Our target is the molybdopterin synthase sulfur carrier subunit from Pseudomonadota: MATIHYFASVREKLGLSSEQLELPSKVDTVSALVDMLIEQHDKQDGNWEGVLKTSSVLVAVNQSIAKFSSPIKDTDDIAFFPPVTGG

We start from this antibody Fv: VH: QVQLLESGGKLVKPGGSLRLSCAASGFNIEDYDMIWIRQAPGKGLEWISYIFSLFTSLIYADSLMGRFTISRDNAKNSLYLQMNSLRTEDTAVYYCARNPNFDDDDEDDEDDLDHWGQGTLVTVSS VL: DIVMTQSPLSLPVTPGEPASISCRSSQSYVRRNGKENLEWYLQKPGQSPQLLIYLVSKRASGVPDRFSGSGSGTDFTLKISRVEAEDAGVYYCMQKISREMTFGGGTKVEIK

Co-folded model of the target and the binder:
């Protein structure tokens, strides 16, 4: 299973610090993961698209800064966080 | 008729492990989000973990993360809670519950935790 | 961490009188569609909890209309217009944020 972490204002806006997720084989990029997370969470809670699809949200895969186009695996640690203020 | 039946609660020593079961009938467990909640004797309700039906995704209360694992077996129509490194503060009645998995289409269909089991008592004591 | 604070902790009520239970959350959460996942549960003596109210003010199936919920943001109220003997038990509020659930400490309603 992949582990998804949410930090700082992303965590505060979503109200979730982490989750473990089985990635379907077709969910092989961060962008596809974001679409899956939105589909799952926004069924009863409509805030996920607005938070995760902003241009200001950053992503890391296995502690390395990544892009939304970056590949992912079902064993990865993926983190979403805001940009550093002032830097 | 929808029913949930927890089992496996017993006396366990601190540091031990225990697996709880929740047998579902009257519905297919794979179609619903499922939850574990506990209640220490004379205390309030505490959420433990959540498993999504749409995609297999697991969420835990922060204080229990790493010690407890939720899982399901669709073939047996059952939900499980694996508890490791048990502590005396884990002594409680453990409930399973289901959440209807409705799309957010116009709001009034969202009952939550509409069915609960009767609970199973876990006692952690020397 | 989210904290849900209920008051009072114990509420003795004469049958036929109104009752009011307060719930305060340390964190406001409003869904994108404007809804709030604030719920009320009743646990009668020796029973499992049962859902009374969801989405702040919506009564669950089979719940009498003497139960009503209200509030917004961080402050919510459950009211029972005329308490009956069968209403005795512990009432819990619960806030759900992205499927994480936080229960209040409970309010014990006793019939005098």

Let's look at the site. CDR-H2 of VH pairs backbone to backbone with target Gln20 and Glu22, and lays hydrophobic side chains against the target helix bearing Met36, Glu39, Gln40 and His41. CDR-H3 reaches target Lys43 and Gln44, while VL covers the target from Leu14 to Leu16 and from Gln44 to Glu49. Numbering runs sequentially along each chain. Every structure and binding effect here is inferred by computation rather than observed.

## Candidate 1: VH I59W + VL R31Q

In this model, VH I59W + VL R31Q appears to leave the antibody worse at binding. Originally, VH Ile59 rests on target Leu16, and VL Arg31 lies against target Gln44 and Asp45, hydrogen-bonding to the Gln44 backbone. The variant cannot be placed reliably. Tryptophan may be too bulky, or the arginine may be missed, but this pair cannot tell us which. The starting design remains our incumbent, the best so far.

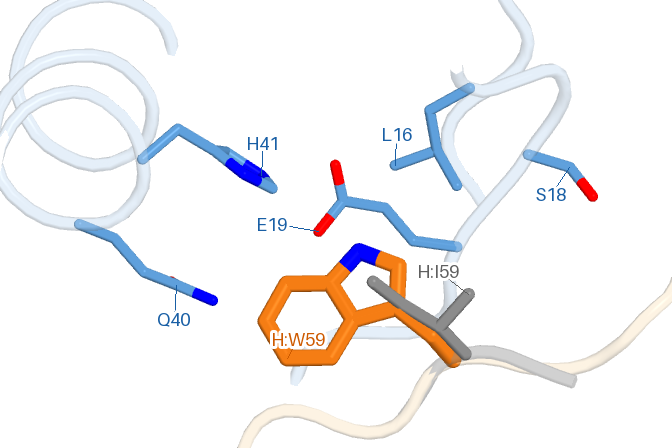
VH I59W, with the old side chain gray and the new one orange, near target Leu16, Glu19 and His41 in blue. The close-ups each come from a single predicted structure, whose polar contacts are dashed; the text follows the consensus of the predictions, so the two can differ.

## Candidate 2: VL I97V

The VL I97V variant is predicted to bind more avidly than the incumbent. Both side chains sit against target Gly15 from CDR-L3, and elsewhere VH Ser57 loses its hydrogen bond to target Gln40. The smaller valine may fit better against the backbone there, though the contacts don't explain the gain. We carry it forward.

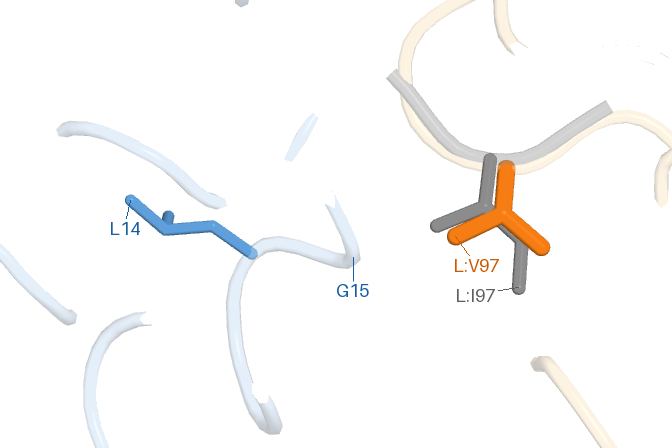
VL I97V beside target Leu14 and Gly15.

## Candidate 3: VL S98F

Binding after VL S98F is predicted to be far weaker. This CDR-L3 serine hydrogen-bonds to the backbone of target Leu14 and to target Trp48, against which it also nestles. With phenylalanine, no trustworthy complex emerges. The ring offers no hydroxyl and probably crowds a snug polar spot, so serine stays.

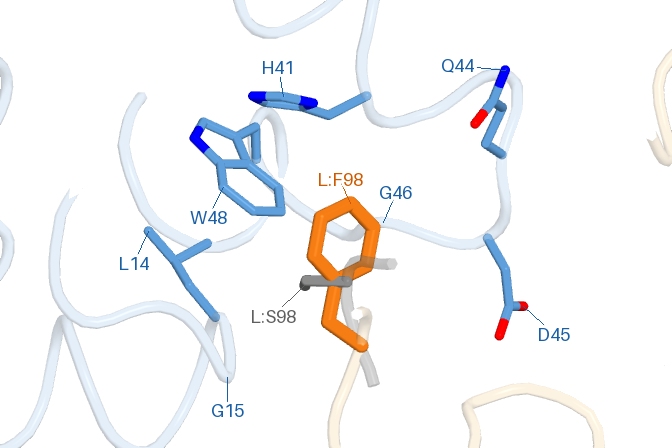
VL S98F among target Leu14, Asp45 and Trp48.

## Candidate 4: VH L113I

With VH L113I, the modelled grip on the target tightens. Yet neither leucine nor isoleucine makes lasting contact with the target from this CDR-H3 position. Branching closer to the backbone might influence the loop's shape, but that is conjecture. This becomes the incumbent.

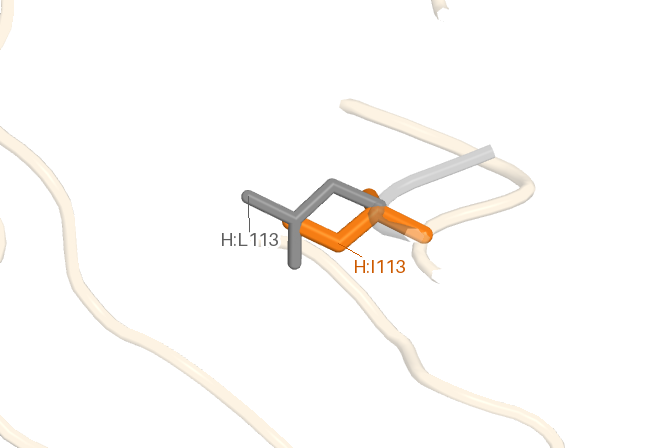
VH L113I, with no target residue close enough to draw.

## Candidate 5: VH D112E

The VH D112E variant is expected to keep roughly the incumbent's affinity. The CDR-H3 aspartate only grazes target Gln44, and the longer glutamate finds no steady partner. VL Asn33 gains contact with target Asp45, while target Gln44 loses its packing with VL Arg31 and its hydrogen bonds with VL Asn37 and VL Lys96. These shifts may cancel or simply matter little. We keep aspartate.

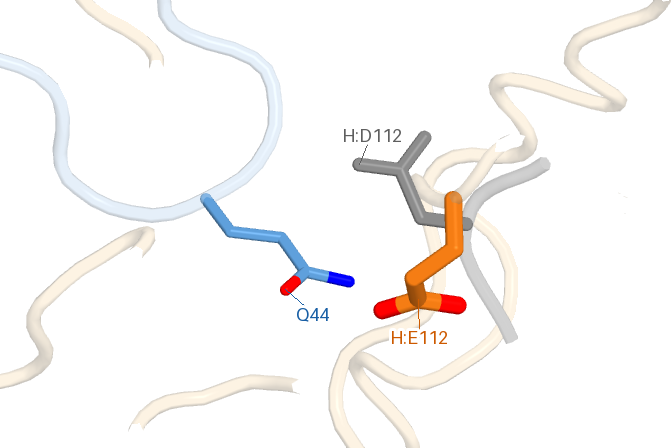
VH D112E near target Gln44.

## Candidate 6: VL A60V + VL E100A

If VL A60V + VL E100A were made, binding would be expected to improve greatly. VL position 60, in CDR-L2, has no stable target contact before or after. In CDR-L3, VL Glu100 lies against target Leu16, whereas alanine just brushes target Gly15. Removing a charge from beside a hydrophobic side chain could help, but neither mutation is tested alone, so neither can claim the credit. Notice that VL Asn37 and VL Lys96 again lose their hydrogen bonds to target Gln44, suggesting these are dispensable. Both mutations go forward.

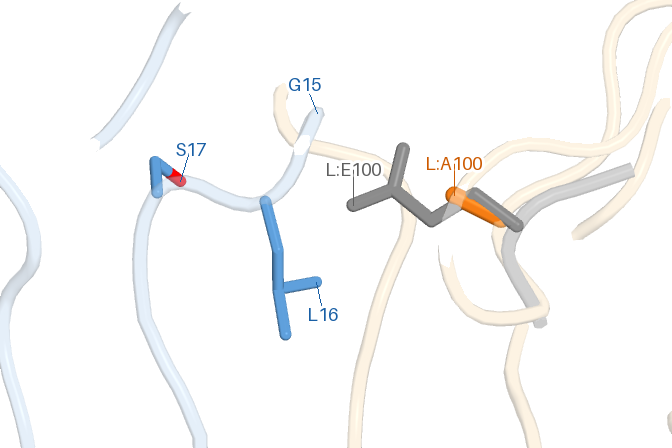
VL E100A beside target Gly15, Leu16 and Ser17.

## Candidate 7: VL Y29M

In this model, VL Y29M appears to make a poorer binder. The CDR-L1 tyrosine skims target Lys13 and Asn47, while methionine holds on to nothing. Some contacts form elsewhere, but VH Asn101 and VH Phe102 lose their backbone hydrogen bonds to target Lys43 and Gln44, respectively. Perhaps the rigid ring helps organize the loops. Tyrosine stays.

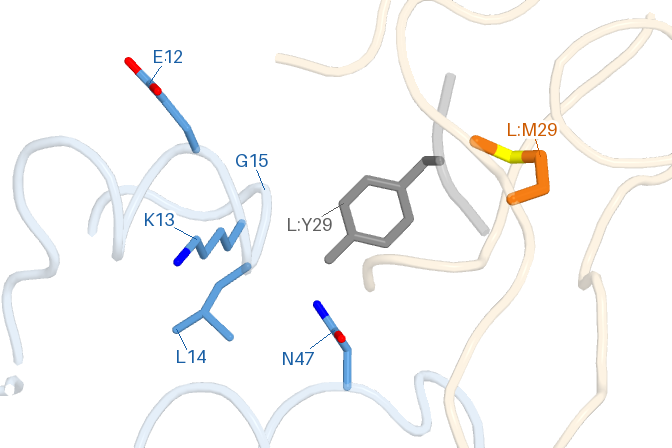
VL Y29M near target Lys13, Leu14 and Asn47.

## Candidate 8: VL R99Q

The VL R99Q variant is expected to bind less avidly than the incumbent. This CDR-L3 arginine lies along target Gln44, which the shorter, neutral glutamine scarcely reaches. Hydrogen bonds also shift elsewhere, with VH Ser57 trading the target's Gln20 backbone for Gln40. Arginine's reach, and possibly its charge near target Asp45, seem useful, and we retain it.

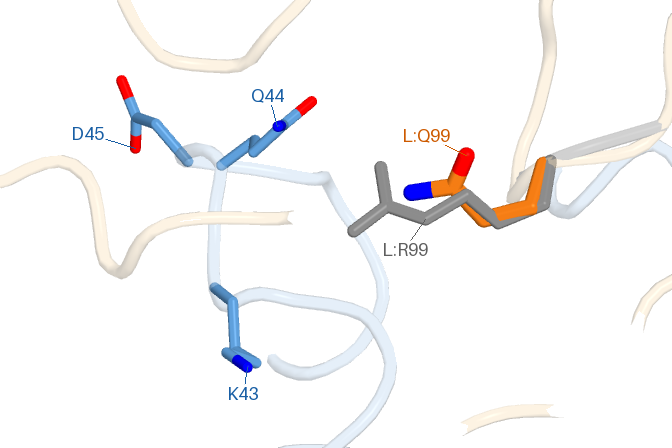
VL R99Q beside target Lys43, Gln44 and Asp45.

## Candidate 9: VH F52V

Computed binding after VH F52V is much weaker. The CDR-H2 phenylalanine presses against target Gln40 and His41, whereas valine hardly meets Gln40. Its neighbours suffer too: VH Leu54 leaves target Glu39, and VH Phe55 and VH Ser57 lose hydrogen bonds to target Gln40 and Gln20, respectively. The broad ring plausibly seats the whole loop. The incumbent stands.

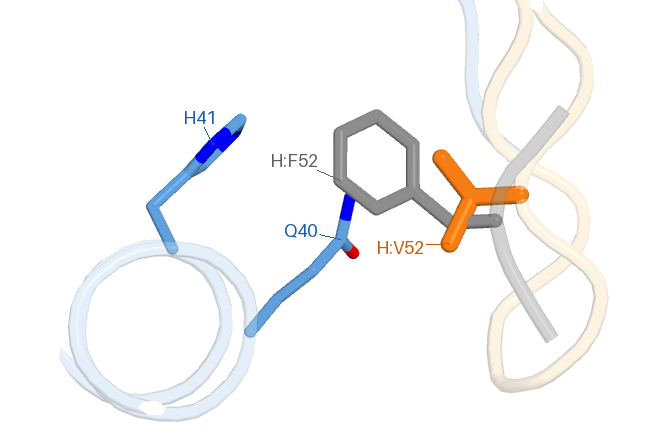
VH F52V facing target Gln40 and His41.

## Candidate 10: VL R31L

The predicted grip of the VL R31L variant neither tightens nor loosens appreciably. Leucine preserves this CDR-L1 arginine's packing against target Asp45, but gives up the packing and hydrogen bond at target Gln44. So the positive charge looks optional here. With nothing gained, arginine remains.

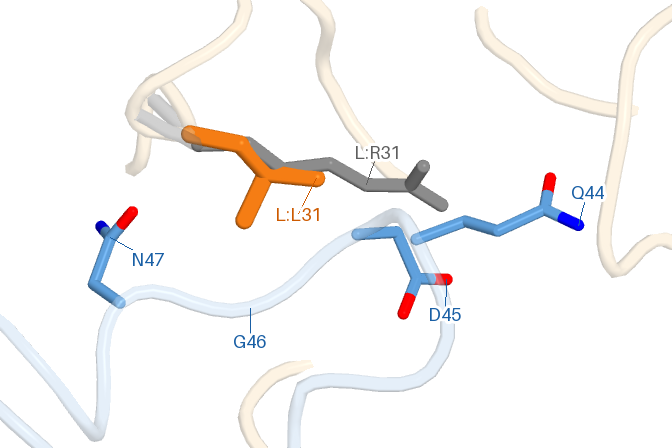
VL R31L alongside target Gln44, Asp45 and Gly46.

## Candidate 11: VL R32F

The VL R32F variant is predicted to hold about the same affinity. It loses arginine's salt bridge to target Glu49 and contact with target Gly46, but still leans on target Asn47 and hydrogen-bonds to it through the CDR-L1 backbone. A hydrogen bond regained between VL Lys96 and target Gln44 might compensate. The incumbent is unchanged.

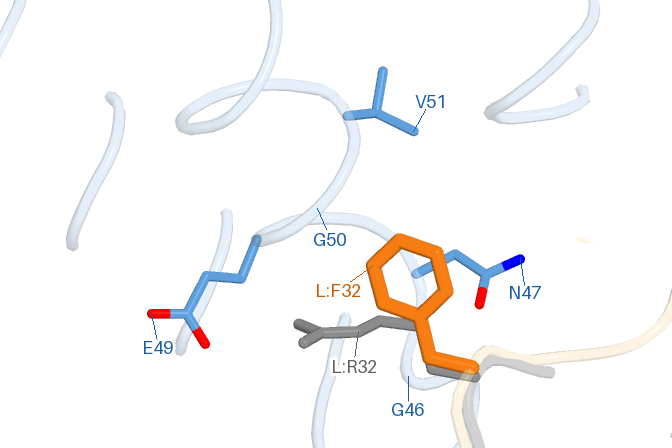
VL R32F near target Gly46, Asn47 and Glu49.

## Candidate 12: VL R32Q

If VL R32Q were made, predicted binding would be much as before. Now the salt bridge and packing both disappear, leaving only the backbone hydrogen bond to target Asn47. Arginine, phenylalanine and glutamine all share that bond, which suggests the main chain matters more here than the side chain. Salt bridges often add little when water competes for the charges. We stay with the incumbent.

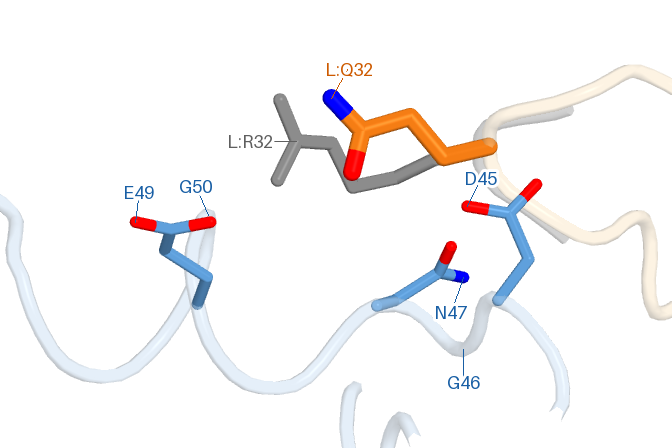
VL R32Q near target Asp45, Asn47 and Glu49.

## Candidate 13: VH I59F

In this model, VH I59F appears to leave the antibody far worse at binding. The incumbent's CDR-H2 isoleucine fits against target Leu16 and Glu19, and with phenylalanine the complex has no dependable arrangement. Recall that the pair containing tryptophan here also fared poorly. This spot seems to suit a compact aliphatic group and to lack room for a ring, so isoleucine stays.

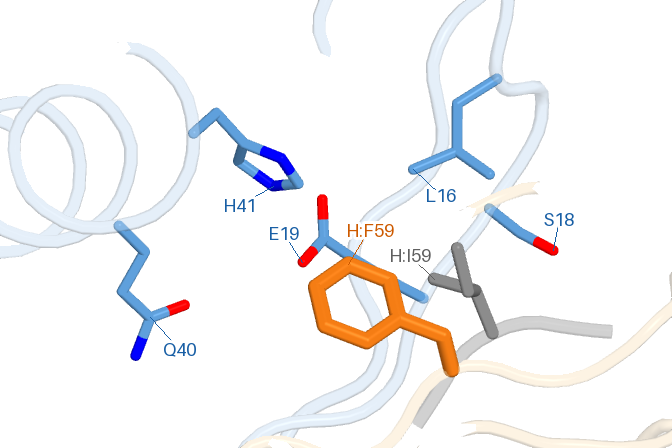
VH I59F among target Leu16, Glu19 and His41.

## Candidate 14: VH F55L + VH S57V

The VH F55L + VH S57V variant is predicted to bind far less avidly. In the incumbent, VH Phe55 spans target Met36, Glu39 and Gln40. VH Ser57 touches target Leu21 and hydrogen-bonds to target Glu19 and the Gln20 backbone. The variant's placement is too uncertain to read contacts from. Leucine offers less surface and valine has no hydroxyl, so either or both could be responsible. Neither is kept.

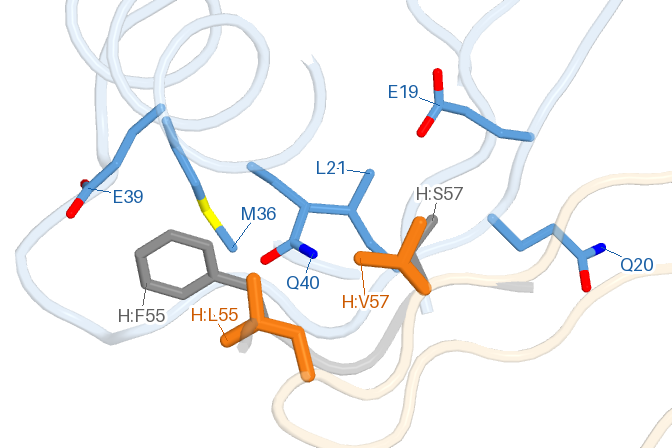
VH F55L + VH S57V with target Glu19, Gln20, Met36, Glu39 and Gln40.

## Candidate 15: VH F52L

Binding after VH F52L is expected to be much weaker. Leucine maintains contact with target Gln40 but misses His41, and nearby VH Leu58 and VH Ile59 lose their packing against target Gln20 and Glu19, respectively. Taken with valine, this suggests that being hydrophobic is not enough, and that the flat ring's reach to target His41 matters. Phenylalanine stays.

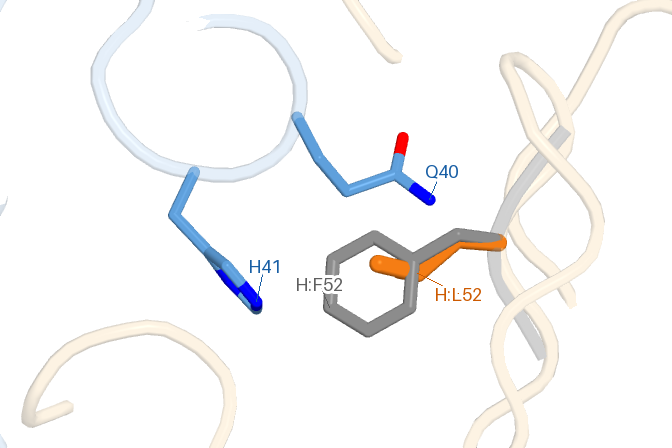
VH F52L facing target Gln40 and His41.

## Candidate 16: VH F102S

The computed grip of the VH F102S variant stays about the same. This CDR-H3 phenylalanine hydrogen-bonds to target Gln44 through its backbone, while serine makes only glancing contact. Meanwhile, VL Arg32 gains a backbone hydrogen bond with target Asp45. The ring seems to contribute little, but the incumbent holds.

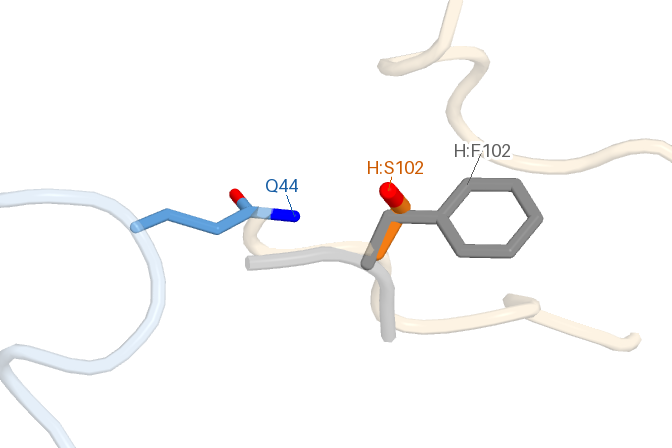
VH F102S beside target Gln44.

## Candidate 17: VH F55Y

The VH F55Y variant is predicted to roughly match the incumbent's affinity. Tyrosine preserves phenylalanine's contacts with target Met36, Glu39 and Gln40, adding contact with Pro24 and a hydrogen bond to Glu39, while VH Ser57 slips off target Leu21. The new bond may only repay the cost of taking a hydroxyl out of water. We keep phenylalanine.

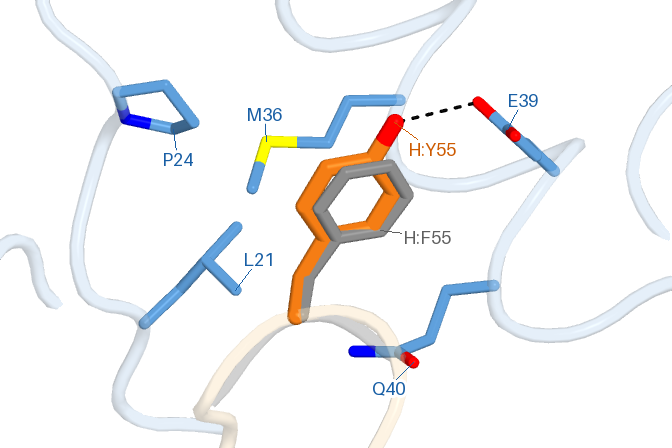
VH F55Y against target Pro24, Met36, Glu39 and Gln40.

## What this target wants

The best design overall is candidate 6, which carries VH L113I + VL A60V + VL I97V + VL E100A. It is predicted to bind far better than the start, with a confidently modelled interface.

Here is its sequence: VH: QVQLLESGGKLVKPGGSLRLSCAASGFNIEDYDMIWIRQAPGKGLEWISYIFSLFTSLIYADSLMGRFTISRDNAKNSLYLQMNSLRTEDTAVYYCARNPNFDDDDEDDEDDIDHWGQGTLVTVSS VL: DIVMTQSPLSLPVTPGEPASISCRSSQSYVRRNGKENLEWYLQKPGQSPQLLIYLVSKRVSGVPDRFSGSGSGTDFTLKISRVEAEDAGVYYCMQKVSRAMTFGGGTKVEIK

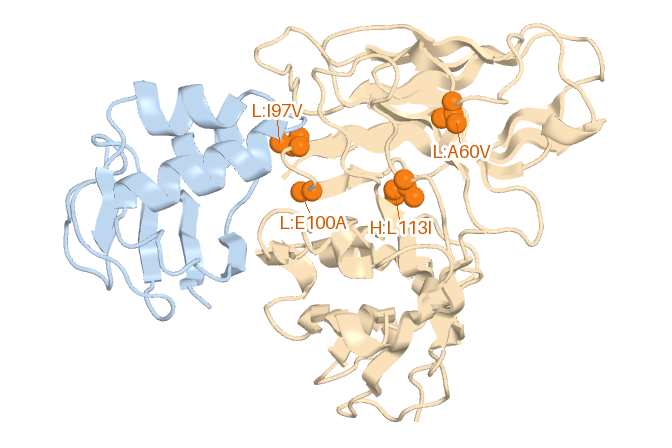
The whole final complex, with the target pale blue, the binder pale orange and the side chains that differ from the start as orange spheres.

So what should we take away? The predictions favor preserving CDR-H2, with phenylalanine at VH 52 against target Gln40 and His41, and a compact isoleucine at VH 59 against target Leu16. They also favor phenylalanine or tyrosine at VH 55 together with serine at VH 57, though those contributions are not separated. On VL, they favor a small hydrogen-bonding Ser98 by target Trp48, a long Arg99 along target Gln44, and Tyr29 despite its light contact.

The predicted gains come from modest changes around these anchors: valine at VL 97, isoleucine at VH 113, and valine at VL 60 combined with alanine at VL 100. VL 31, VL 32, VH 102 and VH 112 tolerate the single mutations tried, without predicted benefit. What the predictions tell us to avoid is shrinking VH Phe52, forcing a ring into VH 59 or VL 98, and assuming that an extra hydrogen bond must mean tighter binding.